Client: The target is a TIR domain-containing protein from Mesangiospermae, with this sequence: MYRGKDGERELSRSQKPDQLWEVFINHRGIDTKRSVAGLLYDNLTRHELHPFMDVKSMSPGDKLFETIDSAIRNCKVGVAIFSPHYCESEFCLHELATLLESKKKVIPIFVDIKPSELRVMVNGRFGVEELQRFRWALMEAKYIVGLAFDSSNG

The starting minibinder is: QRSKREIYEEVAERLGLETAEEGRRGLILIVALIRSKLAIAEADPNRDEFDERNIRVLRERLAIFEEALQ

Predicted complex (target, then binder):
Amino acid sequence: MYRGKDGERELSRSQKPDQLWEVFINHRGIDTKRSVAGLLYDNLTRHELHPFMDVKSMSPGDKLFETIDSAIRNCKVGVAIFSPHYCESEFCLHELATLLESKKKVIPIFVDIKPSELRVMVNGRFGVEELQRFRWALMEAKYIVGLAFDSSNG
Amino acid sequence: QRSKREIYEEVAERLGLETAEEGRRGLILIVALIRSKLAIAEADPNRDEFDERNIRVLRERLAIFEEALQ
């Protein structure tokens, strides 16, 4: 394995003057060991698209919310991979809400969970406004799914 | 039968992209998503008949979209 001197800090904008096609992958890592997220990342890396996954794209000690917010502002499309433990993660919910608030198109994928099972429970330390924001984001994302993939019939 | 450009334009519209070329890049994303979903679904030992129908639909769409990217 080479050390990869070039590009460690430059993934975001260097060397790519025309609209870098960044895809923000929003997922819950503990659900995704051999899941869609890893396969999607590998497939995108082999093609002209540039995936961002917070775990694989961040160094220890990075400022998580600030780095994530910057990646979201720069992405072209988000992919939200919903899974059984997704709604337990403040990071997942924050990323989803930020993607939607930034007017990014989001492609939702459901892995081992139905849209009806996605709920933000009052088990975290969310204030009323934060809880409403996350619930709004989930409702928005649930209704995007069918339209992105139903185009083959006309 | 839909042409490549028609597919690209539809993808661009649905993803909020401005051009057919951006639609082609969006289609690369869609193909990668379908491939990832198929890999998970095909590896599931507990698949039922509904899952098998979904797999067949995804394979058919994948073939159309992959041809459009050639």

Consultant: Every structure and binding outcome here is a computed prediction, not a measurement.

Client: In the first trial, what is changing the binder's leucine 15 to isoleucine and leucine 17 to valine likely to do to binding?

Consultant: Likely diminish it greatly. Leu15, in the first helix, rests against the target's Ile107, and Leu17, in a loop, against its Trp21. The variant has no reliable placement on the target. Both new side chains branch near the backbone and may fit poorly, but their effects can't be separated. The starting design remains the baseline.

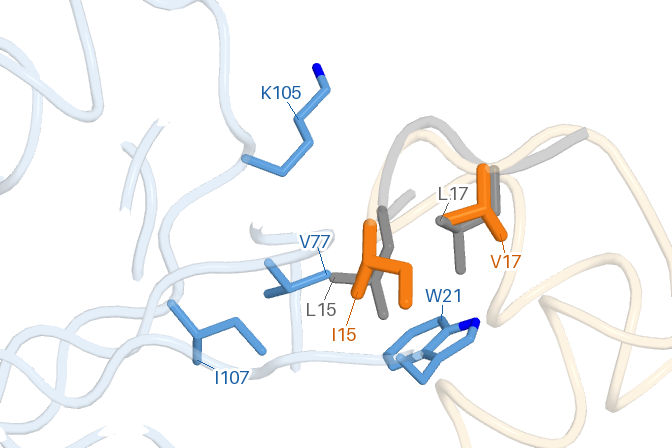
Leucine 15 to isoleucine and leucine 17 to valine, overlaid on the earlier pose, with old side chains gray, new ones orange, and target Trp21, Val77, Lys105 and Ile107 blue. Only one of the repeated predictions is pictured each time, with dashes for its possible hydrogen bonds; the description keeps to bonds found in a majority of the models.

Client: Any binding benefit from arginine 14 to alanine with arginine 35 to glutamate?

Consultant: Yes, a large predicted benefit. Arg14 lies against the target's Leu147, which alanine only grazes. In the second helix, Arg35 skims the target's Asn43, whereas glutamate hydrogen-bonds to its His47. The gain comes despite lost salt bridges to the target's Glu48. Either substitution could be responsible, and both enter the baseline.

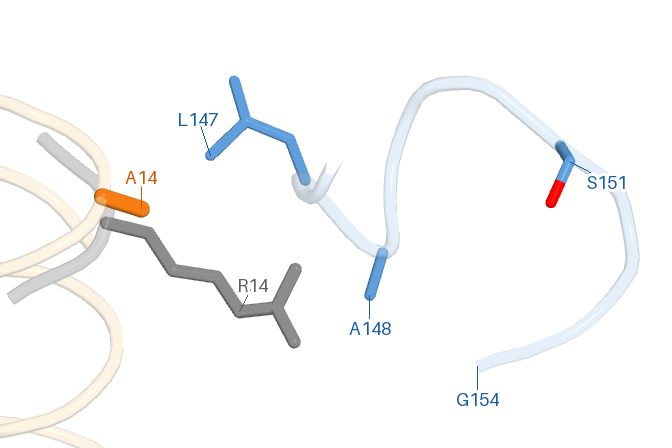
Arginine 14 to alanine, with target Leu147, Ala148, Ser151 and Gly154.

Client: Does the arginine 61 to leucine variant bind more tightly than that baseline?

Consultant: No, less tightly, by prediction. Arg61, in the third helix, just brushes the target's Asn153. Leucine makes no lasting contact, and the binder's Leu29 loses touch with the target's Leu44. A long polar side chain may better suit this polar stretch of target loop.

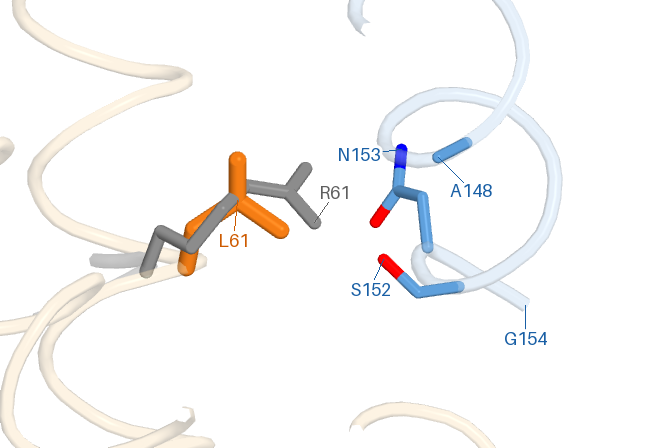
Arginine 61 to leucine, with target Ala148, Ser152, Asn153 and Gly154.

Client: What's the binding outcome of leucine 29 to proline plus arginine 61 to tyrosine?

Consultant: A steep predicted reduction. Leu29 nestles among the target's Val23, Leu44, Val77 and Ile107, while Arg61 is peripheral. With both replaced, no dependable bound arrangement emerges. Proline could disrupt the second helix, though this pair can't assign the blame.

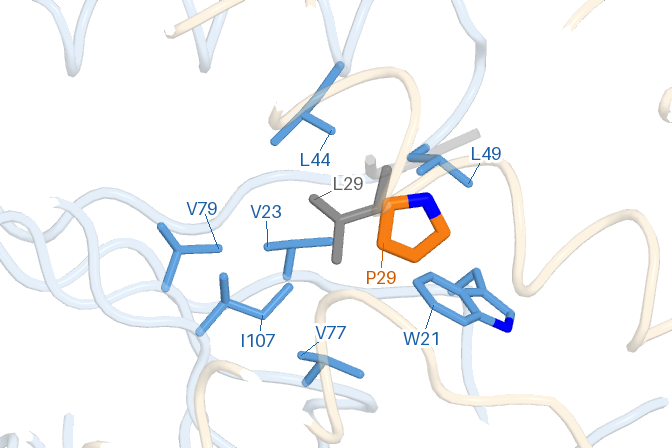
Leucine 29 to proline, overlaid on the earlier pose, with target Val23, Leu44, Val77 and Ile107.

Client: What's arginine 61 to valine likely to do?

Consultant: Likely diminish binding sharply. The light touch on the target's Asn153 disappears, although the binder's Ala14 gains contact with the target's Ala148. Those changes hardly explain so large a loss. Valine's low preference for helices may contribute.

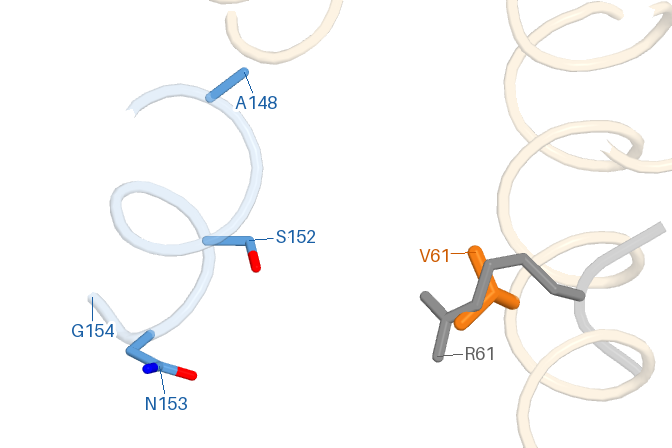
Arginine 61 to valine, with target Ala148, Ser152, Asn153 and Gly154.

Client: Any benefit from leucine 29 to proline alone?

Consultant: None. It's a severe predicted liability. Leucine's hydrophobic contacts give way to a complex that can't be modelled with confidence, so proline is enough without the tyrosine. It lacks the backbone hydrogen a helix needs, and probably costs both shape and packing.

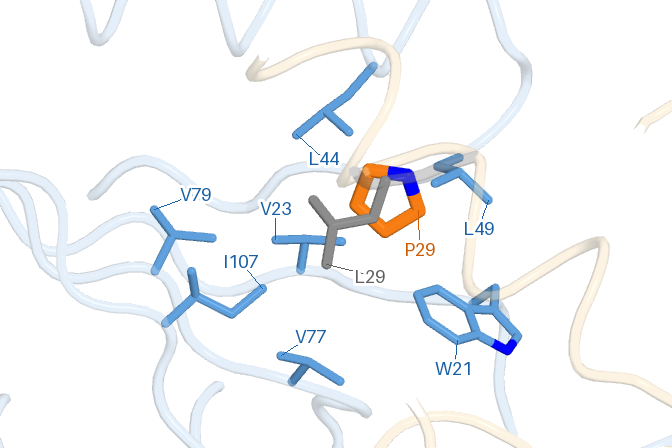
Leucine 29 to proline alone, overlaid on the earlier pose, with target Val23, Leu44, Val77 and Ile107.

Client: Does the serine 36 to threonine variant bind more tightly than the baseline?

Consultant: Yes, it's predicted to. Like serine, threonine sits against the target's Leu39 and Leu40 and hydrogen-bonds to its Asn43. The binder shifts, giving up a hydrogen bond to the Leu40 backbone and its own Leu29's contact with the target's Leu44. The extra methyl group plausibly suits the neighboring leucines while the hydroxyl keeps its polar partner. Thr36 joins the baseline.

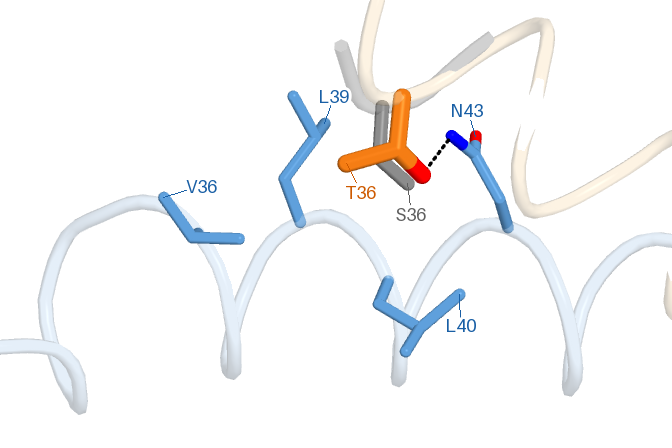
Serine 36 to threonine, with target Val36, Leu39, Leu40 and Asn43.

Client: What's the outcome of leucine 33 to phenylalanine with arginine 61 to tyrosine?

Consultant: A large reduction in predicted binding. Leu33 fits against the target's Leu40, Val79, Ile107 and Phe149, and phenylalanine trades Val79 and Ile107 for Ile109. Tyr61 loses arginine's faint contacts with the target loop from Ala148 to Ser151. The ring at 33 may be too bulky, but either substitution could contribute.

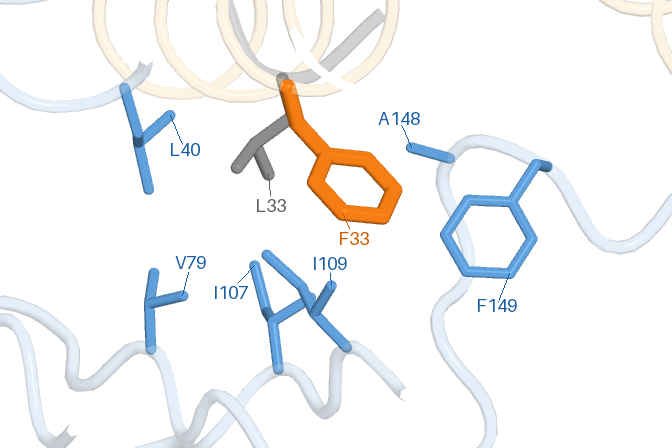
Leucine 33 to phenylalanine, with target Leu40, Val79, Ile107, Ile109 and Phe149.

Client: What's leucine 29 to glycine likely to do to binding?

Consultant: Likely diminish it drastically. In this baseline Leu29 meets the target's Val23, Val77 and Ile107, and with glycine the binder finds no convincing position. Removing the side chain presumably leaves that hydrophobic patch uncovered and loosens the helix.

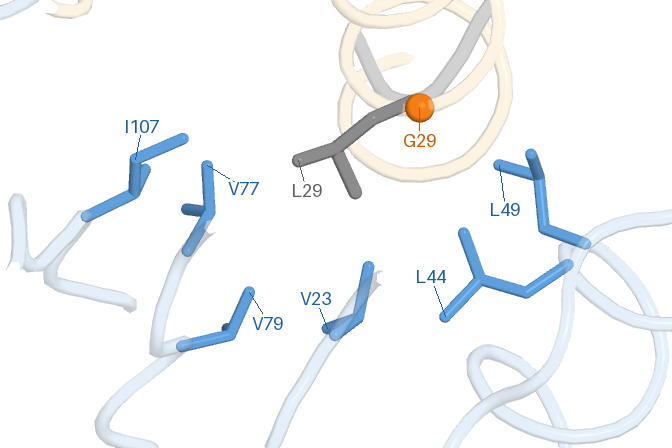
Leucine 29 to glycine, with target Val23, Leu44, Val77 and Ile107.

Client: Any benefit from alanine 32 to glutamine with glutamate 35 to threonine?

Consultant: None. The pair is a predicted liability. Gln32 keeps alanine's contacts with the target's Asn43 and Leu44 and adds His47. But Glu35 has a salt bridge to the target's Arg46 and a hydrogen bond to His47, while threonine merely grazes Asn43. The binder's Thr36 also loses its bond to Asn43. The missing polar links may outweigh the added packing.

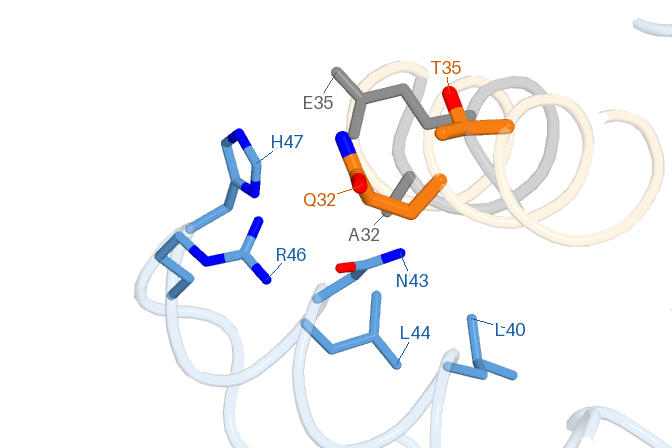
Alanine 32 to glutamine and glutamate 35 to threonine, with target Asn43, Leu44, Arg46 and His47.

Client: Does the leucine 58 to arginine variant bind more tightly?

Consultant: No, about as tightly, in the prediction. Leu58, in the third helix, has no stable target contact, and arginine reaches the target's Ser152 with a hydrogen bond. Such a bond may do little more than replace one to water. The baseline keeps leucine.

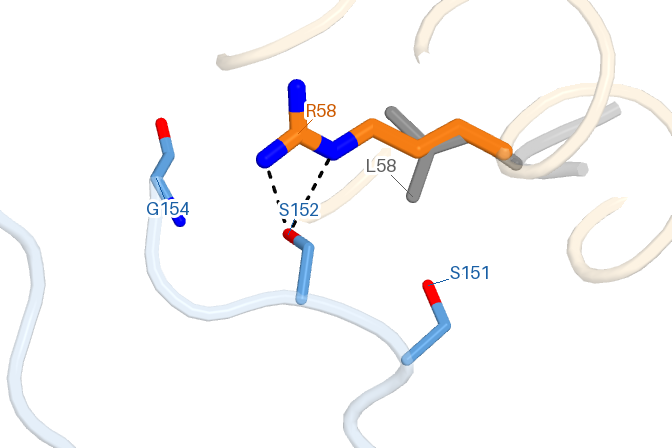
Leucine 58 to arginine, with target Ser151, Ser152 and Gly154.

Client: What's the binding outcome of glutamate 22 to tyrosine with arginine 61 to glutamate?

Consultant: A major computed reduction. Glu22's salt bridge to the target's Lys76 goes, as does Arg61's light contact around the target's Asp150, and neither replacement finds a steady partner. The binder moves, and its Leu29 leaves the target's Val23. The lost charge pair or repulsion between Glu61 and Asp150 could be responsible.

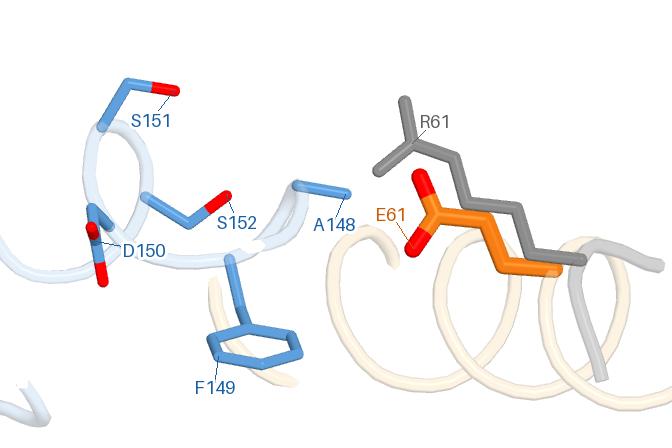
Arginine 61 to glutamate, with target Ala148, Phe149, Asp150 and Ser151.

Client: What's leucine 29 to glutamate likely to do?

Consultant: Likely weaken binding greatly. Leucine's fit against the target's Val23, Val77 and Ile107 gives way to no trustworthy placement. Burying a charge among hydrocarbon side chains is costly. Together with proline and glycine, this suggests the position needs hydrophobic bulk on an intact helix.

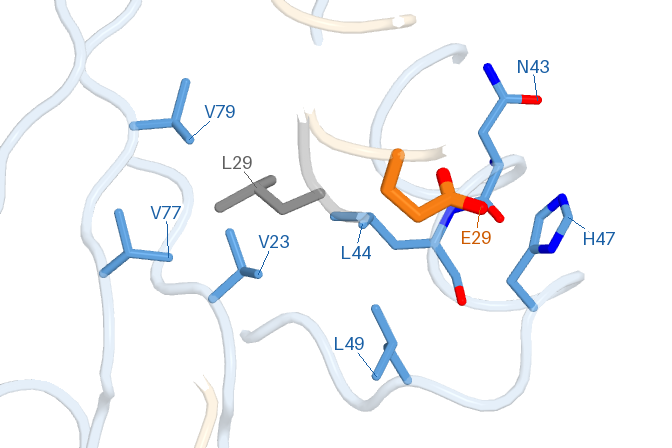
Leucine 29 to glutamate, with target Val23, Leu44, Val77 and Val79.

Client: Any benefit from leucine 17 to glutamate with glutamate 35 to arginine?

Consultant: None. It's a heavy predicted liability. Leu17 only skims the target's Lys76 and Val77, whereas Glu35 pairs with its Arg46 and His47. The variant's position is too uncertain to read contacts from. Arg35 could repel Arg46, but the loop substitution may matter too.

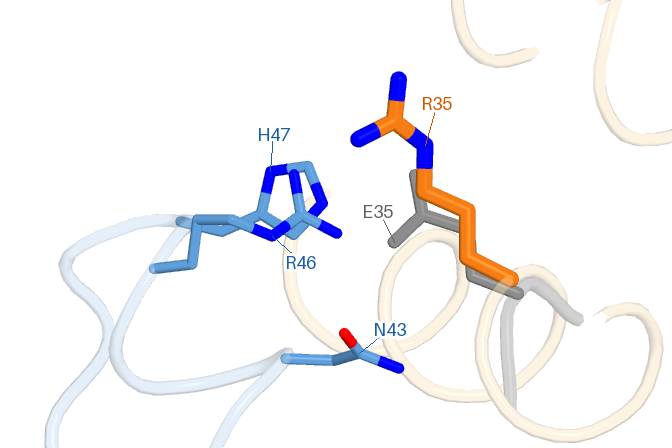
Glutamate 35 to arginine, overlaid on the earlier pose, with target Asn43, Arg46 and His47.

Client: Does the alanine 14 to serine variant bind more tightly than the baseline?

Consultant: No, it's expected to bind about as tightly. Alanine brushes the target's Lys105, and serine brushes that and Leu147. Either small side chain seems acceptable at this edge, and alanine stays.

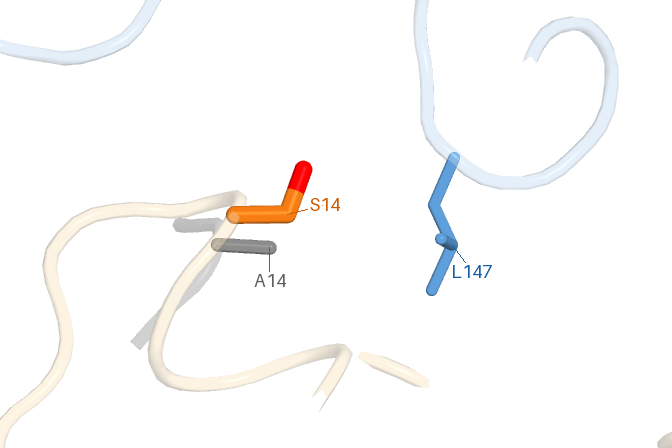
Alanine 14 to serine, with target Leu147.

Client: What's the binding outcome of glutamate 35 to serine?

Consultant: A large predicted reduction. Serine loses the salt bridge to the target's Arg46 and the hydrogen bond to its His47, and scarcely reaches its Asn43. As a lone substitution, this is the clearest sign that glutamate's charge and reach matter here.

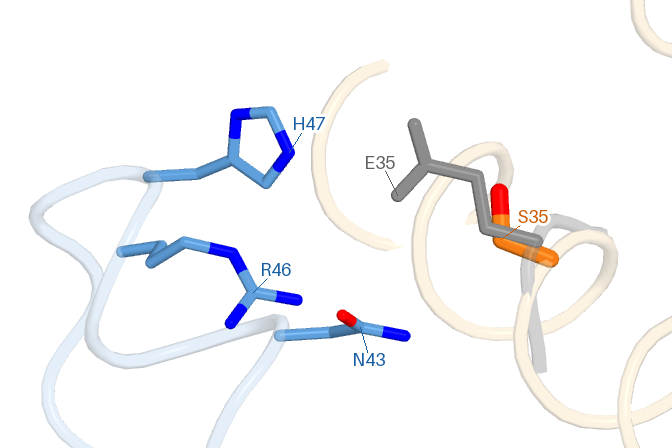
Glutamate 35 to serine, with target Asn43, Arg46 and His47.

Client: What's alanine 39 to tyrosine likely to do to binding?

Consultant: Likely nothing much. Tyrosine leans on the target's Leu39, which alanine hardly reaches. Meanwhile the target's Asn43 gains hydrogen bonds with the binder's Glu35 and Ala32 backbone but loses the one with Thr36. These exchanges may cancel out, and the baseline is unchanged.

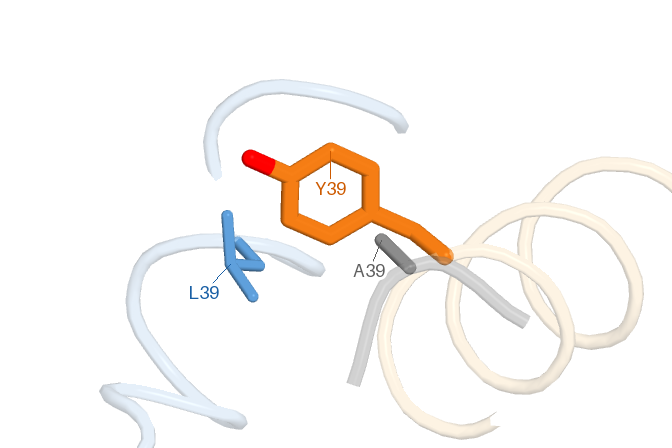
Alanine 39 to tyrosine, with target Leu39.

Client: Any benefit from leucine 33 to tyrosine?

Consultant: None. It's a predicted liability. Tyrosine keeps the target's Phe149 and gains Ile109, but loses Leu40, Val79 and Ile107. The binder repositions, parting its Glu22 from the target's Lys76 and its Leu29 from the target's Val23 and Val77. The larger, polar-tipped ring apparently can't sit where leucine does.

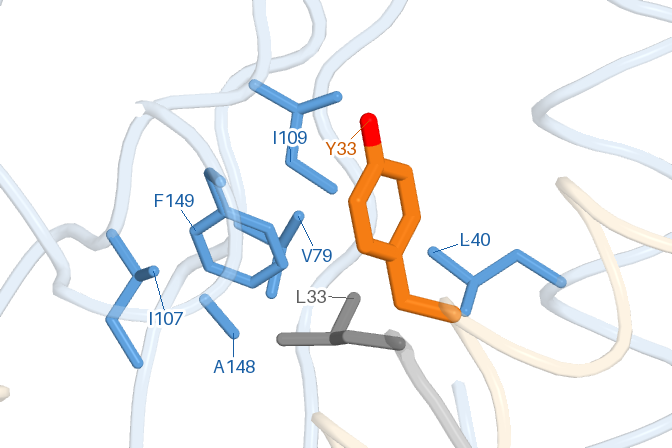
Leucine 33 to tyrosine, with target Leu40, Val79, Ile107, Ile109 and Phe149.

Client: Which design comes out best overall?

Consultant: The one carrying arginine 14 to alanine, arginine 35 to glutamate and serine 36 to threonine. It's predicted to bind far better than the start, with a confidently modelled interface. Its sequence is: QRSKREIYEEVAEALGLETAEEGRRGLILIVALIETKLAIAEADPNRDEFDERNIRVLRERLAIFEEALQ

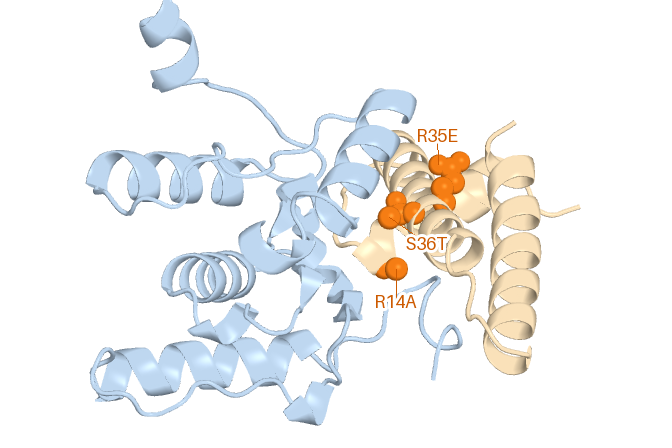
The whole final complex, with the target pale blue, the binder pale orange, and side chains that differ from the start as orange spheres.

Client: So what does this target want from a binder?

Consultant: The predictions favor an interface carried by the binder's second helix, with leucines at 29 and 33 covering the hydrophobic surface around the target's Val23, Leu40, Val77, Val79 and Ile107. Beside them, they favor glutamate at 35 for the target's Arg46 and His47, and threonine at 36, where the target's leucines meet its Asn43.

They also favor keeping the binder's Arg61, though its sparse contacts don't show why. Its Leu15, Leu17 and Glu22 look worth keeping, on the evidence of paired substitutions only, and either alanine or serine serves at 14.

They argue against proline, glycine or a negative charge at 29, aromatic rings at 33, short or positive side chains at 35, and leucine or valine at 61. Extra peripheral contacts from 39 or 58 bring no predicted gain.